User: The target is prefoldin subunit 2 from Saccharomycetaceae, perhaps one domain of it: MEQRNNVFQAKYNEYKQILEELQTKIIELGHDKDEHTIVIKTLKDAEPTRKCYRMIGGALVESDVQTSLPILETKKENIEGTISKMKETLIQTAKEFEKWKKDNKIQVVKN
The binder is a nanobody, numbered sequentially along the chain shown: EVQLLESGGGLVQAGDSLRLSCAASGRTLRLPTSGWFRQAPGKEREFVAAIKRLSGSTYYADSVKGRFTISRDNAKNTVYLQMNSLKPEDTAIYYCAATWLALDSDYYRPDEFDYWGQGTQVTVSS

This is the structural model for those sequences.
Amino acid sequence: MEQRNNVFQAKYNEYKQILEELQTKIIELGHDKDEHTIVIKTLKDAEPTRKCYRMIGGALVESDVQTSLPILETKKENIEGTISKMKETLIQTAKEFEKWKKDNKIQVVKN
Amino acid sequence: EVQLLESGGGLVQAGDSLRLSCAASGRTLRLPTSGWFRQAPGKEREFVAAIKRLSGSTYYADSVKGRFTISRDNAKNTVYLQMNSLKPEDTAIYYCAATWLALDSDYYRPDEFDYWGQGTQVTVSS
């Protein structure tokens, strides 16, 4: 067994792992964004002074719709921005992986 | 939740060396880009060095090229900054940072980084 093959296999696995981690995190954030979307729709139909509660540091803090709605919209926008950044990273990393495989004439070895 | 924790700061004399460490606590995250920033009293936070995890490419501010070396231990998920030939001008709070972005050399601004440490003080006396 050549030492060079072990180095290439380790690099191959590293690329696969980071791509999987990025994809998993994007899906997780997507669910978080969808949850914020549902809550925002509900609050937009409520009266601005209606009581609601926010979780801060594990404690429920009393608030109202007019205060909570902009906070949630900002959080949703931040999640969307993060998802966008991570999708760009995923695409760039996938392109780097394909280039690395081509430059090194990598064959998939199943042991 | 990811928290970055810097260590290794202190008071040293000009010409000395110092090594800073940055470790992630809690869940282990493998982020595409890690780096170091610093902030001197009365100045804005400035870029020092960055390393891409996959390519191993390193980037340095002109003021530290040839004196500082960024490196990464993937097994420990730890990033290091080896600081040689320290000058009084290097006195600052040093911050570890990481981002989900695969940044190129044109994007090393503080607002492009997602996770930050609390900072460690480095003081270089003349």
């Amino acid at each position: 067994m050549e030492q060079r093959n072990n180095v290439f296999q380790a690099k191959y696995n590293e690329y696969k792992q980071i791509l999987e981690e990025l994809q998993t995190k994007i899906i997780e954030l997507g669910h978080d964004k969808d949850e914020h979307t549902i809550v925002i729709k509900t609050l937009k139909d409520a009266e601005p002074t209606r009581k609601c509660y926010r979780m801060i540091g594990g404690a429920l803090v009393e608030s109202d719709v007019q205060t909570s709605l902009p906070i949630l919209e900002t959080k949703k926008e931040n999640i969307e921005g993060t998802i966008s950044k991570m999708k760009e990273t995923l695409i760039q990393t996938a392109k780097e992986f394909e280039k690395w495989k081509k430059d090194n004439k990598i064959q998939v070895v199943k042991n | 939740e990811v928290q970055l924790l810097e260590s290794g700061g202190g008071l040293v004399q000009a010409g000395d060396s110092l090594r800073l460490s940055c470790a992630a606590s809690g869940r282990t995250l493998r982020l595409p880009t890690s780096g170091w920033f610093r902030q001197a009293p009365g100045k804005e936070r400035e870029f020092v060095a960055a390393i891409k995890r996959l390519s191993g490419s390193t980037y340095y501010a002109d003021s530290v090229k040839g004196r500082f070396t960024i490196s990464r231990d993937n097994a420990k998920n730890t990033v290091y900054l080896q600081m040689n030939s320290l000058k009084p001008e290097d006195t600052a709070i040093y911050y570890c940072a990481a981002t989900w972005l695969a940044l190129d050399s044109d994007y090393y601004r503080p607002d492009e980084f997602d996770y930050w440490g609390q900072g460690t003080q480095v003081t270089v006396s003349s």
How does it sit?

Reply: It lies across target helices. In CDR1, Arg30 hydrogen-bonds to target Gln17 and packs on Glu21, Pro32 packs on Thr89, and Arg27 sits near the like charge of Lys25. In CDR2, Arg53 forms a salt bridge with target Glu14, and Leu54 packs on Glu14, Tyr15 and Ile18 while its backbone hydrogen-bonds to Lys11. In CDR3, Trp100 packs on target Leu22, Lys25 and Met86, Leu101 packs on Lys85, Asp114 forms a salt bridge with Lys85, and the backbones of Trp100 and Ala102 hydrogen-bond to Thr89. All of this, structures and outcomes alike, is computed by a prediction model; no assay has measured it.

User: Take L54K in CDR2 with L101N in CDR3. Does this candidate bring about stronger binding than the template's?

Reply: No, predicted binding weakens, and the template stays. Leu54 covers target Tyr15 and Ile18, and Leu101 rests on Lys85. The model gives no reliable pose for the candidate, so its new contacts are unknown. Probably a charged and a polar side chain replace greasy contact poorly, though the pair can't be separated.

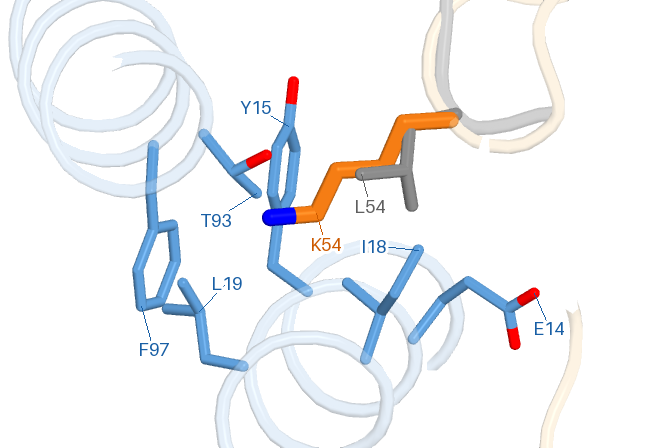
L54K, with the old side chain gray, the new one orange and target residues including Glu14, Tyr15 and Ile18 blue, laid onto the template's pose. Dashes in these pictures mark polar contacts in a single prediction; the discussion ignores those that don't recur across predictions.

User: Next, S55R in CDR2 with W100R and D114A in CDR3. Is this likely to make the binder stickier toward the target?

Reply: No, it is predicted to be less sticky, so the template stands. Trp100 packs on target Leu22, Lys25 and Met86, Asp114 pairs with Lys85, and Ser55 only grazes Lys11. The candidate's pose can't be trusted. One likely problem is charge: two new arginines arrive, and an acid leaves, near target lysines.

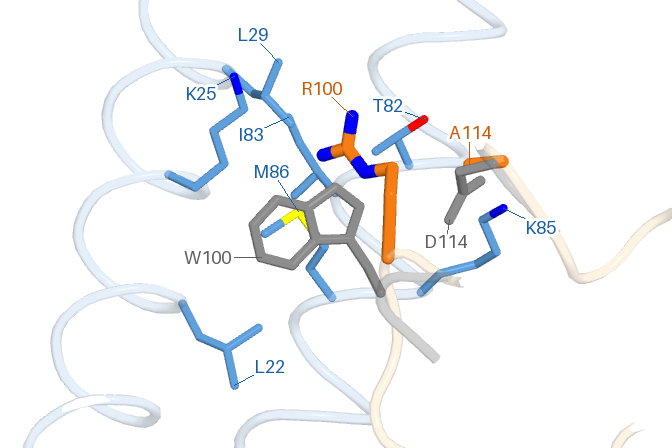
W100R and D114A near target Leu22, Lys25, Lys85 and Met86, laid onto the template's pose.

User: After R30A in CDR1, does the binder bind the target more or less avidly?

Reply: Apparently neither; predicted binding looks unchanged, and the template keeps Arg30. The arginine's hydrogen bond to target Gln17 disappears, while Ala30 packs on Ile18 and still touches Glu21. Perhaps that small greasy contact offsets the lost polar one.

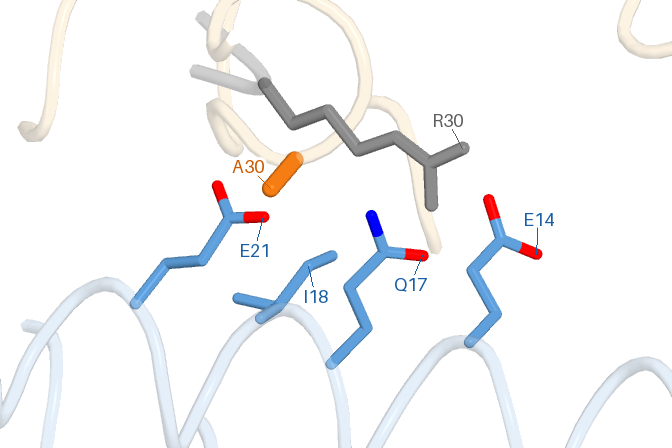
R30A beside target Glu14, Gln17, Ile18 and Glu21.

User: Now K52R in CDR2 and A102L in CDR3. Do they improve binding, or are they a liability?

Reply: They improve predicted binding, and both carry forward into the new template. Lys52 merely brushes target Gln92, whereas Arg52 forms a salt bridge with Glu96. Ala102 offers a backbone hydrogen bond to Thr89; Leu102 instead packs on Thr89 and Gln92. The added charge pairing and larger side chain plausibly both help, but their shares are unknown.

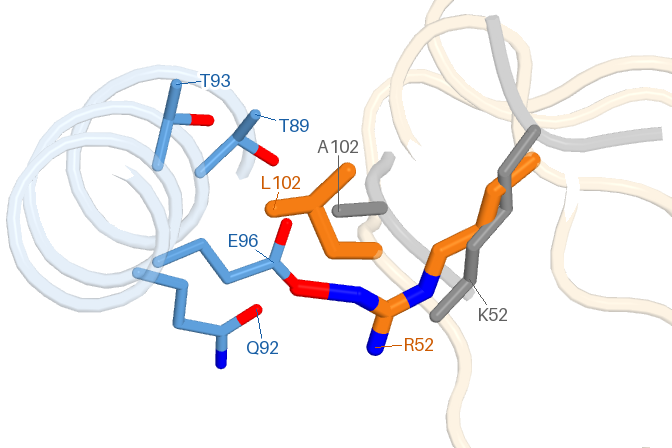
K52R and A102L near target Thr89, Gln92, Thr93 and Glu96.

User: Consider L54N and S55T in CDR2 with L102I and D114Y in CDR3. Is this candidate expected to be affinity-enhancing or affinity-reducing?

Reply: Expected to be reducing, by a large margin; the template stays. Leu54 packs on target Glu14, Tyr15 and Ile18, and Leu102 on Thr89 and Gln92, while Ser55 and Asp114 contribute little. With no dependable pose, the fault can't be assigned. Polar Asn54 is a reasonable suspect, since it gives up greasy surface.

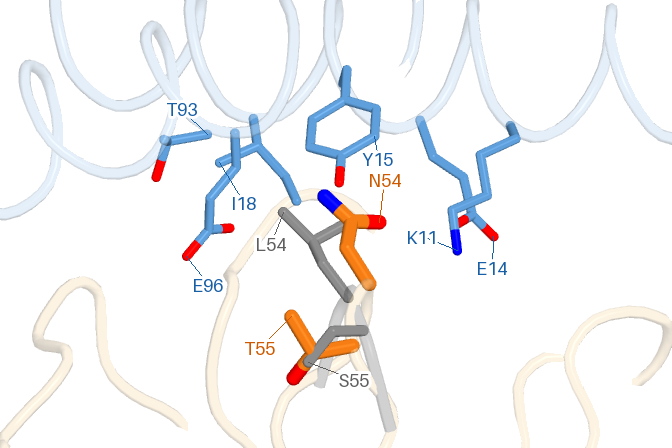
L54N and S55T near target Lys11, Glu14, Tyr15, Ile18 and Glu96.

User: Does combining R52K in CDR2 with W100L and L101E in CDR3 bring about stronger binding than the template's?

Reply: No, predicted binding weakens greatly, and the template is kept. It has Arg52 paired with target Glu96, Trp100 packed on Leu22 and Met86, and Leu101 on Lys85. The candidate's placement is uncertain. Leu100 stays greasy but is smaller than tryptophan, so lost contact area may matter. Glu101 could in principle attract Lys85, yet any such benefit doesn't rescue the group.

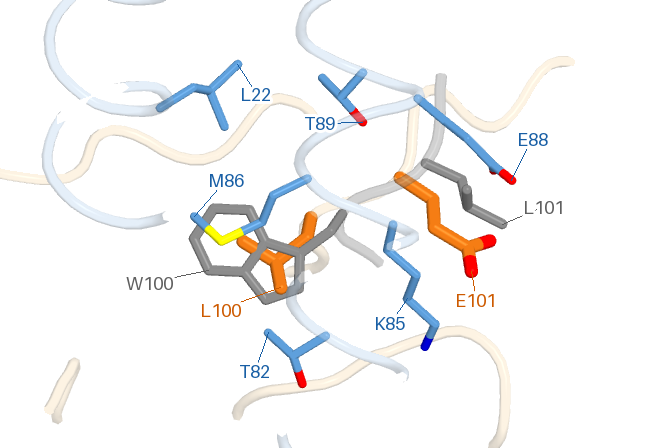
W100L and L101E near target Leu22, Lys85, Met86 and Thr89.

User: Is T28F in CDR1 likely to make the binder stickier toward the target?

Reply: Yes, it is predicted to be stickier, and Phe28 joins the template. Thr28 has no steady target contact; Phe28 packs on Glu21, Thr24, Lys25 and Glu28. As the only mutation, it earns the credit, probably because a large aromatic ring fills surface that threonine leaves uncovered. Arg30 also gains a backbone hydrogen bond to target Glu21.

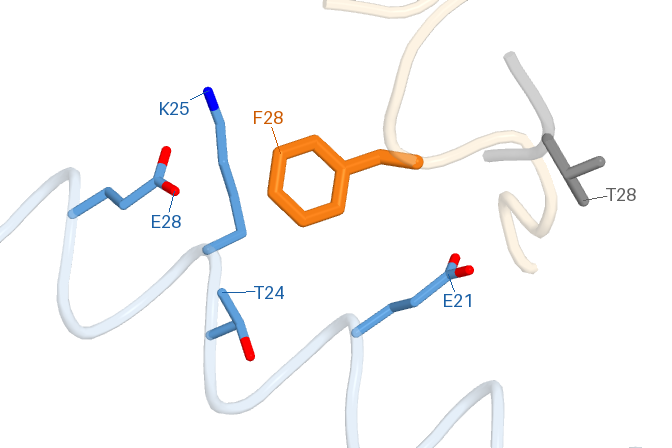
T28F near target Glu21, Thr24, Lys25 and Glu28, with the old binder laid onto the new pose.

User: After L29S in CDR1 and W100V in CDR3, does the binder bind the target more or less avidly?

Reply: Less avidly, the model predicts, so the template remains. Val100 keeps the backbone hydrogen bond to target Thr89 and packs on Lys85 and Met86, but it loses Trp100's packing on Leu22 and Lys25. Ser29 drops a faint touch on Glu21, and Arg30 loses its backbone hydrogen bond there. The smaller residue at 100 is a likely contributor, not a proven one.

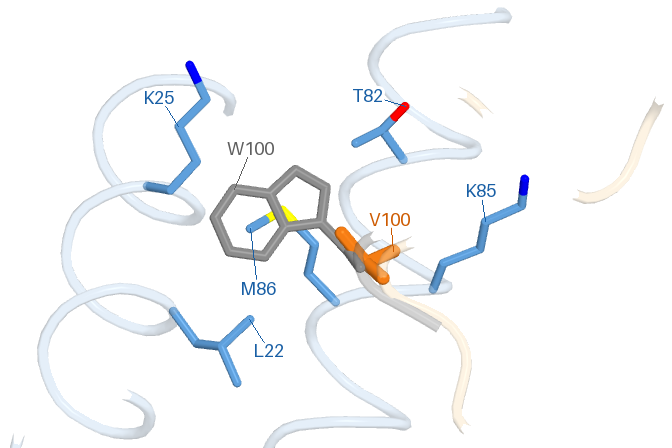
W100V near target Leu22, Lys25, Lys85 and Met86.

User: Does L54I in CDR2 improve binding, or is it a liability?

Reply: Neither; it's predicted to be neutral, and the template keeps Leu54. Ile54 still packs on target Glu14, Tyr15 and Ile18. It adds packing on Lys11 in place of the backbone hydrogen bond. The two side chains are similar in size and greasiness, which fits the tie.

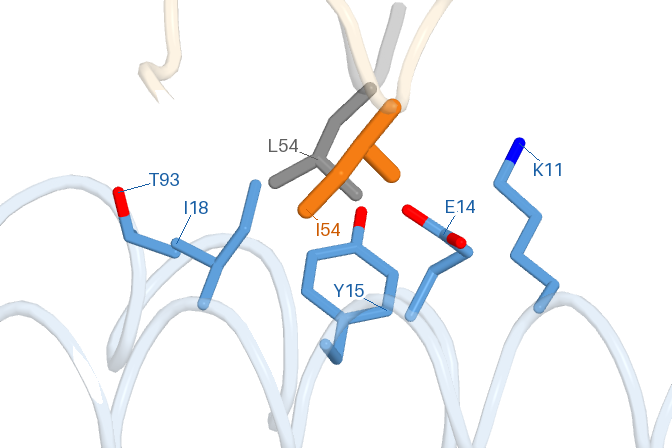
L54I near target Lys11, Glu14, Tyr15 and Ile18.

User: What of R27H in CDR1, L54Y in CDR2 and L101N in CDR3? Are they expected to be affinity-enhancing or affinity-reducing?

Reply: Expected to be strongly reducing; the template is unchanged. In it, Arg27 forms a salt bridge with target Glu28, Leu54 packs around Tyr15 and Ile18, and Leu101 packs on Lys85. No credible pose shows what replaces these. Tyr54 may be too bulky for a spot that suits leucine and isoleucine, but the other two changes are equally open to blame.

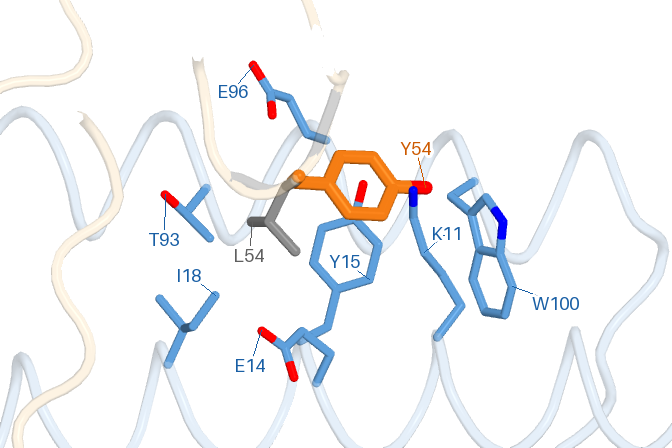
L54Y near target Lys11, Glu14, Tyr15 and Ile18, laid onto the template's pose.

User: Does F28R in CDR1 with Y115E in CDR3 bring about stronger binding than the template's?

Reply: No, predicted binding weakens greatly, and Phe28 and Tyr115 stay. Arg28 only grazes target Glu21, giving up the ring's packing on Thr24, Lys25 and Glu28. Arg30 also loses its hydrogen bond to Gln17 and its packing there and on Glu21. Tyr115 has just a faint contact with Lys25, and Glu115 has none. Losing the aromatic surface is the likelier cause.

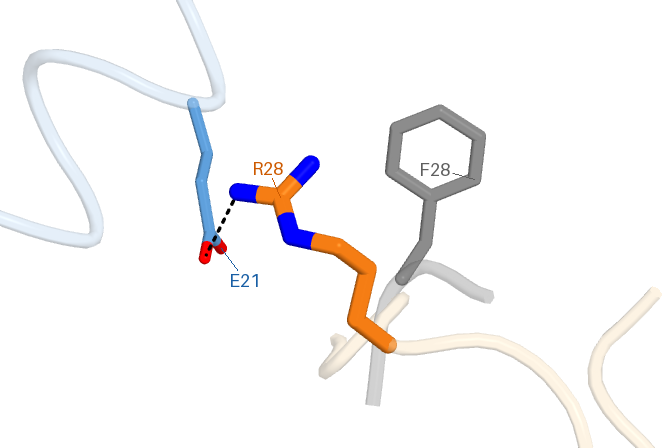
F28R near target Glu21, with the old binder laid onto the new pose.

User: Try L31K in CDR1, L54I and S55T in CDR2, and L101F in CDR3. Is this likely to make the binder stickier toward the target?

Reply: Yes, predicted stickier, and all four enter the template. Phe101 packs on target Thr82, Lys85 and Met86, where Leu101 reaches only Lys85. Ile54 keeps Tyr15 and Ile18 but loses Glu14 and the backbone bond to Lys11. Lys31 and Thr55 add only faint touches, on Ile18 and Glu96. The broader aromatic contact at 101 may drive the gain, though nothing isolates it.

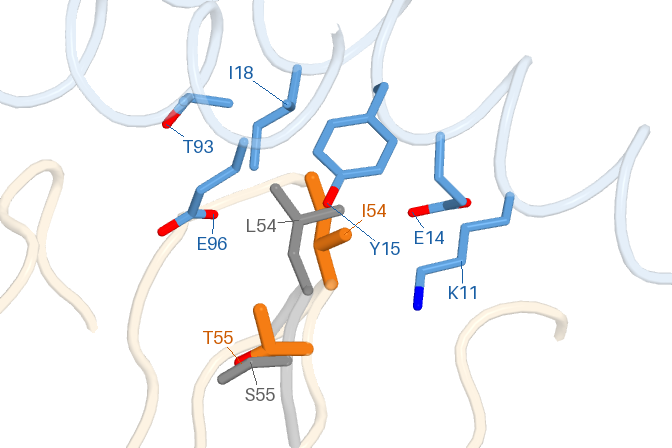
L54I and S55T near target Lys11, Glu14, Tyr15, Ile18 and Glu96.

User: After L103S and R109E, both in CDR3, does the binder bind the target more or less avidly?

Reply: Apparently neither; predicted binding looks unchanged, and neither mutation is kept. Both positions lack steady target contact before and after, which fits the result. The one shift is elsewhere: Ile54 packs on target Lys11.

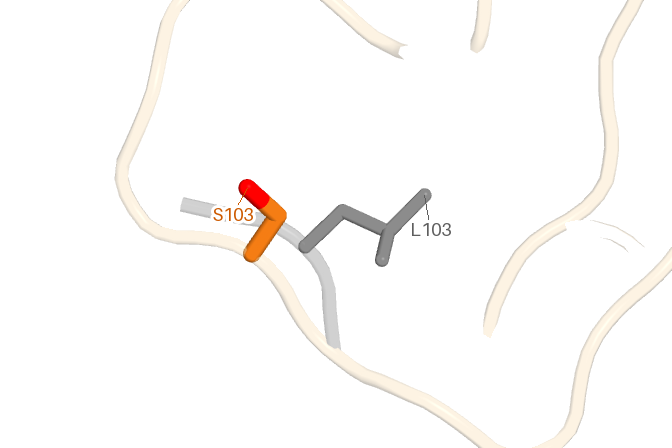
L103S, with no target residue close enough to be drawn.

User: Do R53T and T55V in CDR2 with F101W and L102Y in CDR3 improve binding, or are they a liability?

Reply: They're a liability, a large one by prediction, so the template stays. Thr53 loses Arg53's salt bridge with target Glu14. Trp101 keeps Lys85 but not Thr82 or Met86. Tyr102 actually gains, with hydrogen bonds to Thr89 and Glu96, and Val55 packs on Glu96. The lost charge pairing may outweigh those gains, but four changes come together.

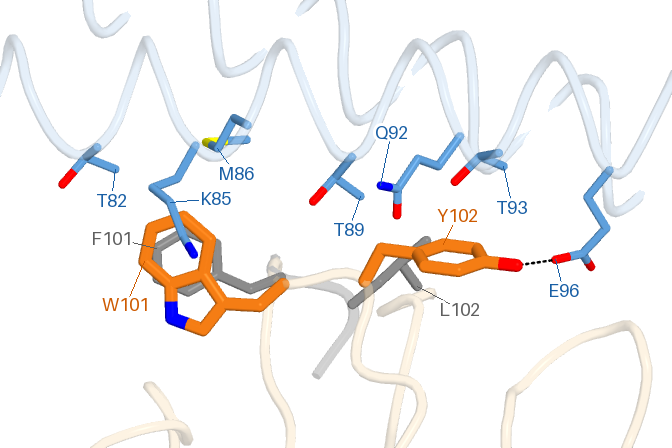
F101W and L102Y near target Thr82, Lys85, Met86, Thr89 and Glu96.

User: Now L29S in CDR1 with L103S and D114A in CDR3. Is this expected to be affinity-enhancing or affinity-reducing?

Reply: Expected to be enhancing, and all three join the template. The contacts explain little: none of the new residues holds the target steadily. Ile54 gains packing on target Lys11 and Glu14, while Arg30 loses its backbone bond to and packing on Glu21. The cause remains open.

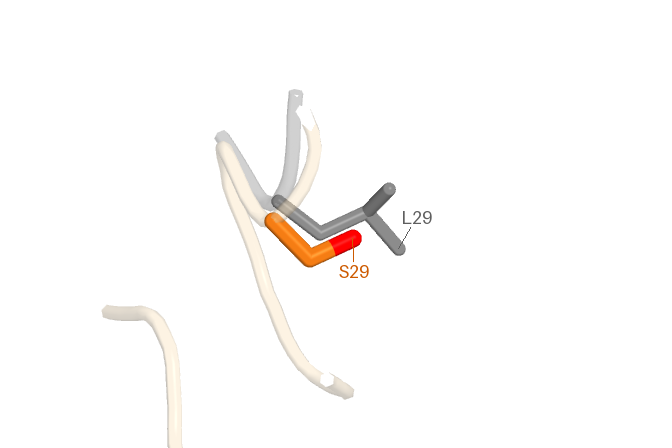
L29S, with no target residue close enough to be drawn.

User: Does R30K in CDR1, with R52Y and R53Y in CDR2 and W100M in CDR3, bring about stronger binding than the template's?

Reply: No, predicted binding weakens greatly, and the template holds. Its Arg30, Arg52 and Arg53 form salt bridges with target Glu21, Glu96 and Glu14, and Trp100 packs on Glu21, Leu22, Lys25 and Met86. The candidate has no firm pose. Two tyrosines can't supply the positive charge of the arginines they replace, a plausible part of the loss.

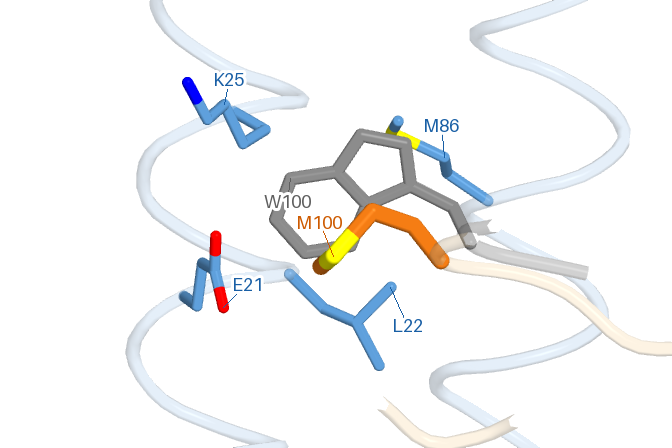
W100M near target Glu21, Leu22, Lys25 and Met86.

User: And R27L and R30Q in CDR1, R52N in CDR2 and F101D in CDR3: is this likely to make the binder stickier toward the target?

Reply: No, it is predicted to be far less sticky, and the template stays. Three arginines that pair with target Glu28, Glu21 and Glu96 become uncharged, and Phe101 gives up its packing on Thr82, Lys85 and Met86. The pose is unreliable, but losing three positive charges beside acidic residues probably hurts.

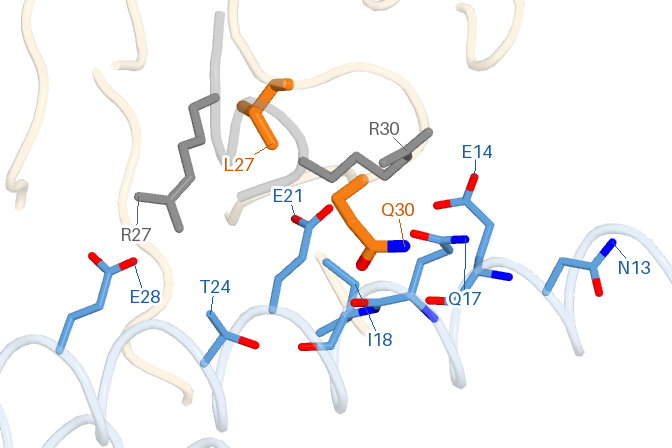
R27L and R30Q near target Gln17, Glu21 and Glu28, laid onto the template's pose.

User: Which sequence stands as the overall best?

Reply: The template that includes L29S, L103S and D114A, predicted to bind far better than the start, with a confident modelled interface: EVQLLESGGGLVQAGDSLRLSCAASGRFSRKPTSGWFRQAPGKEREFVAAIRRITGSTYYADSVKGRFTISRDNAKNTVYLQMNSLKPEDTAIYYCAATWFLSDSDYYRPDEFAYWGQGTQVTVSS

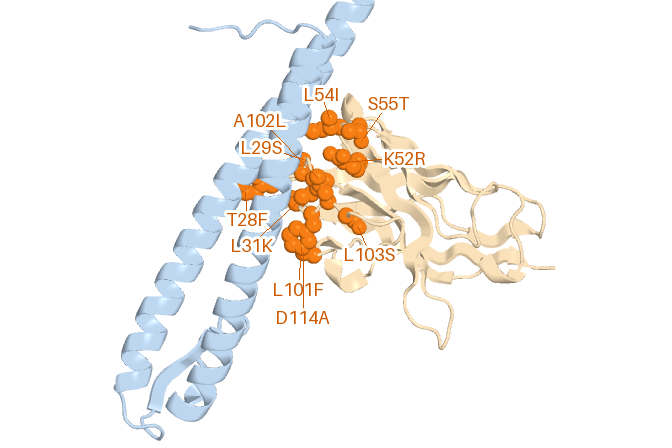
The whole final complex, with the target pale blue, the binder pale orange and the side chains that differ from the start as orange spheres.

User: What does this target want from a binder?

Reply: The predictions favor greasy and aromatic side chains set among arginines. Phe28 is the clearest lesson, since it helps alone by covering target Glu21 to Glu28. Trp100 fills the area around Leu22, Lys25 and Met86; arginine, leucine, valine and methionine there all appear in weaker candidates, though never alone. Position 54 takes leucine or isoleucine equally well beside Tyr15 and Ile18, while lysine, asparagine and tyrosine appear only in losing groups. At 101, phenylalanine looks favorable, and asparagine, glutamate, aspartate and tryptophan look doubtful. Leu102 suits Thr89 and Gln92.

Around these, Arg27, Arg52 and Arg53 are best kept to face target Glu28, Glu96 and Glu14, as every group that replaces one loses. Arg30 is less certain: alanine is neutral in the starting design, and later replacements fail only in company. What to avoid, then, is shrinking Trp100, putting polar residues at 54, or stripping away several arginines at once. Positions 103 and 109 touch nothing steadily, so they seem freer to vary.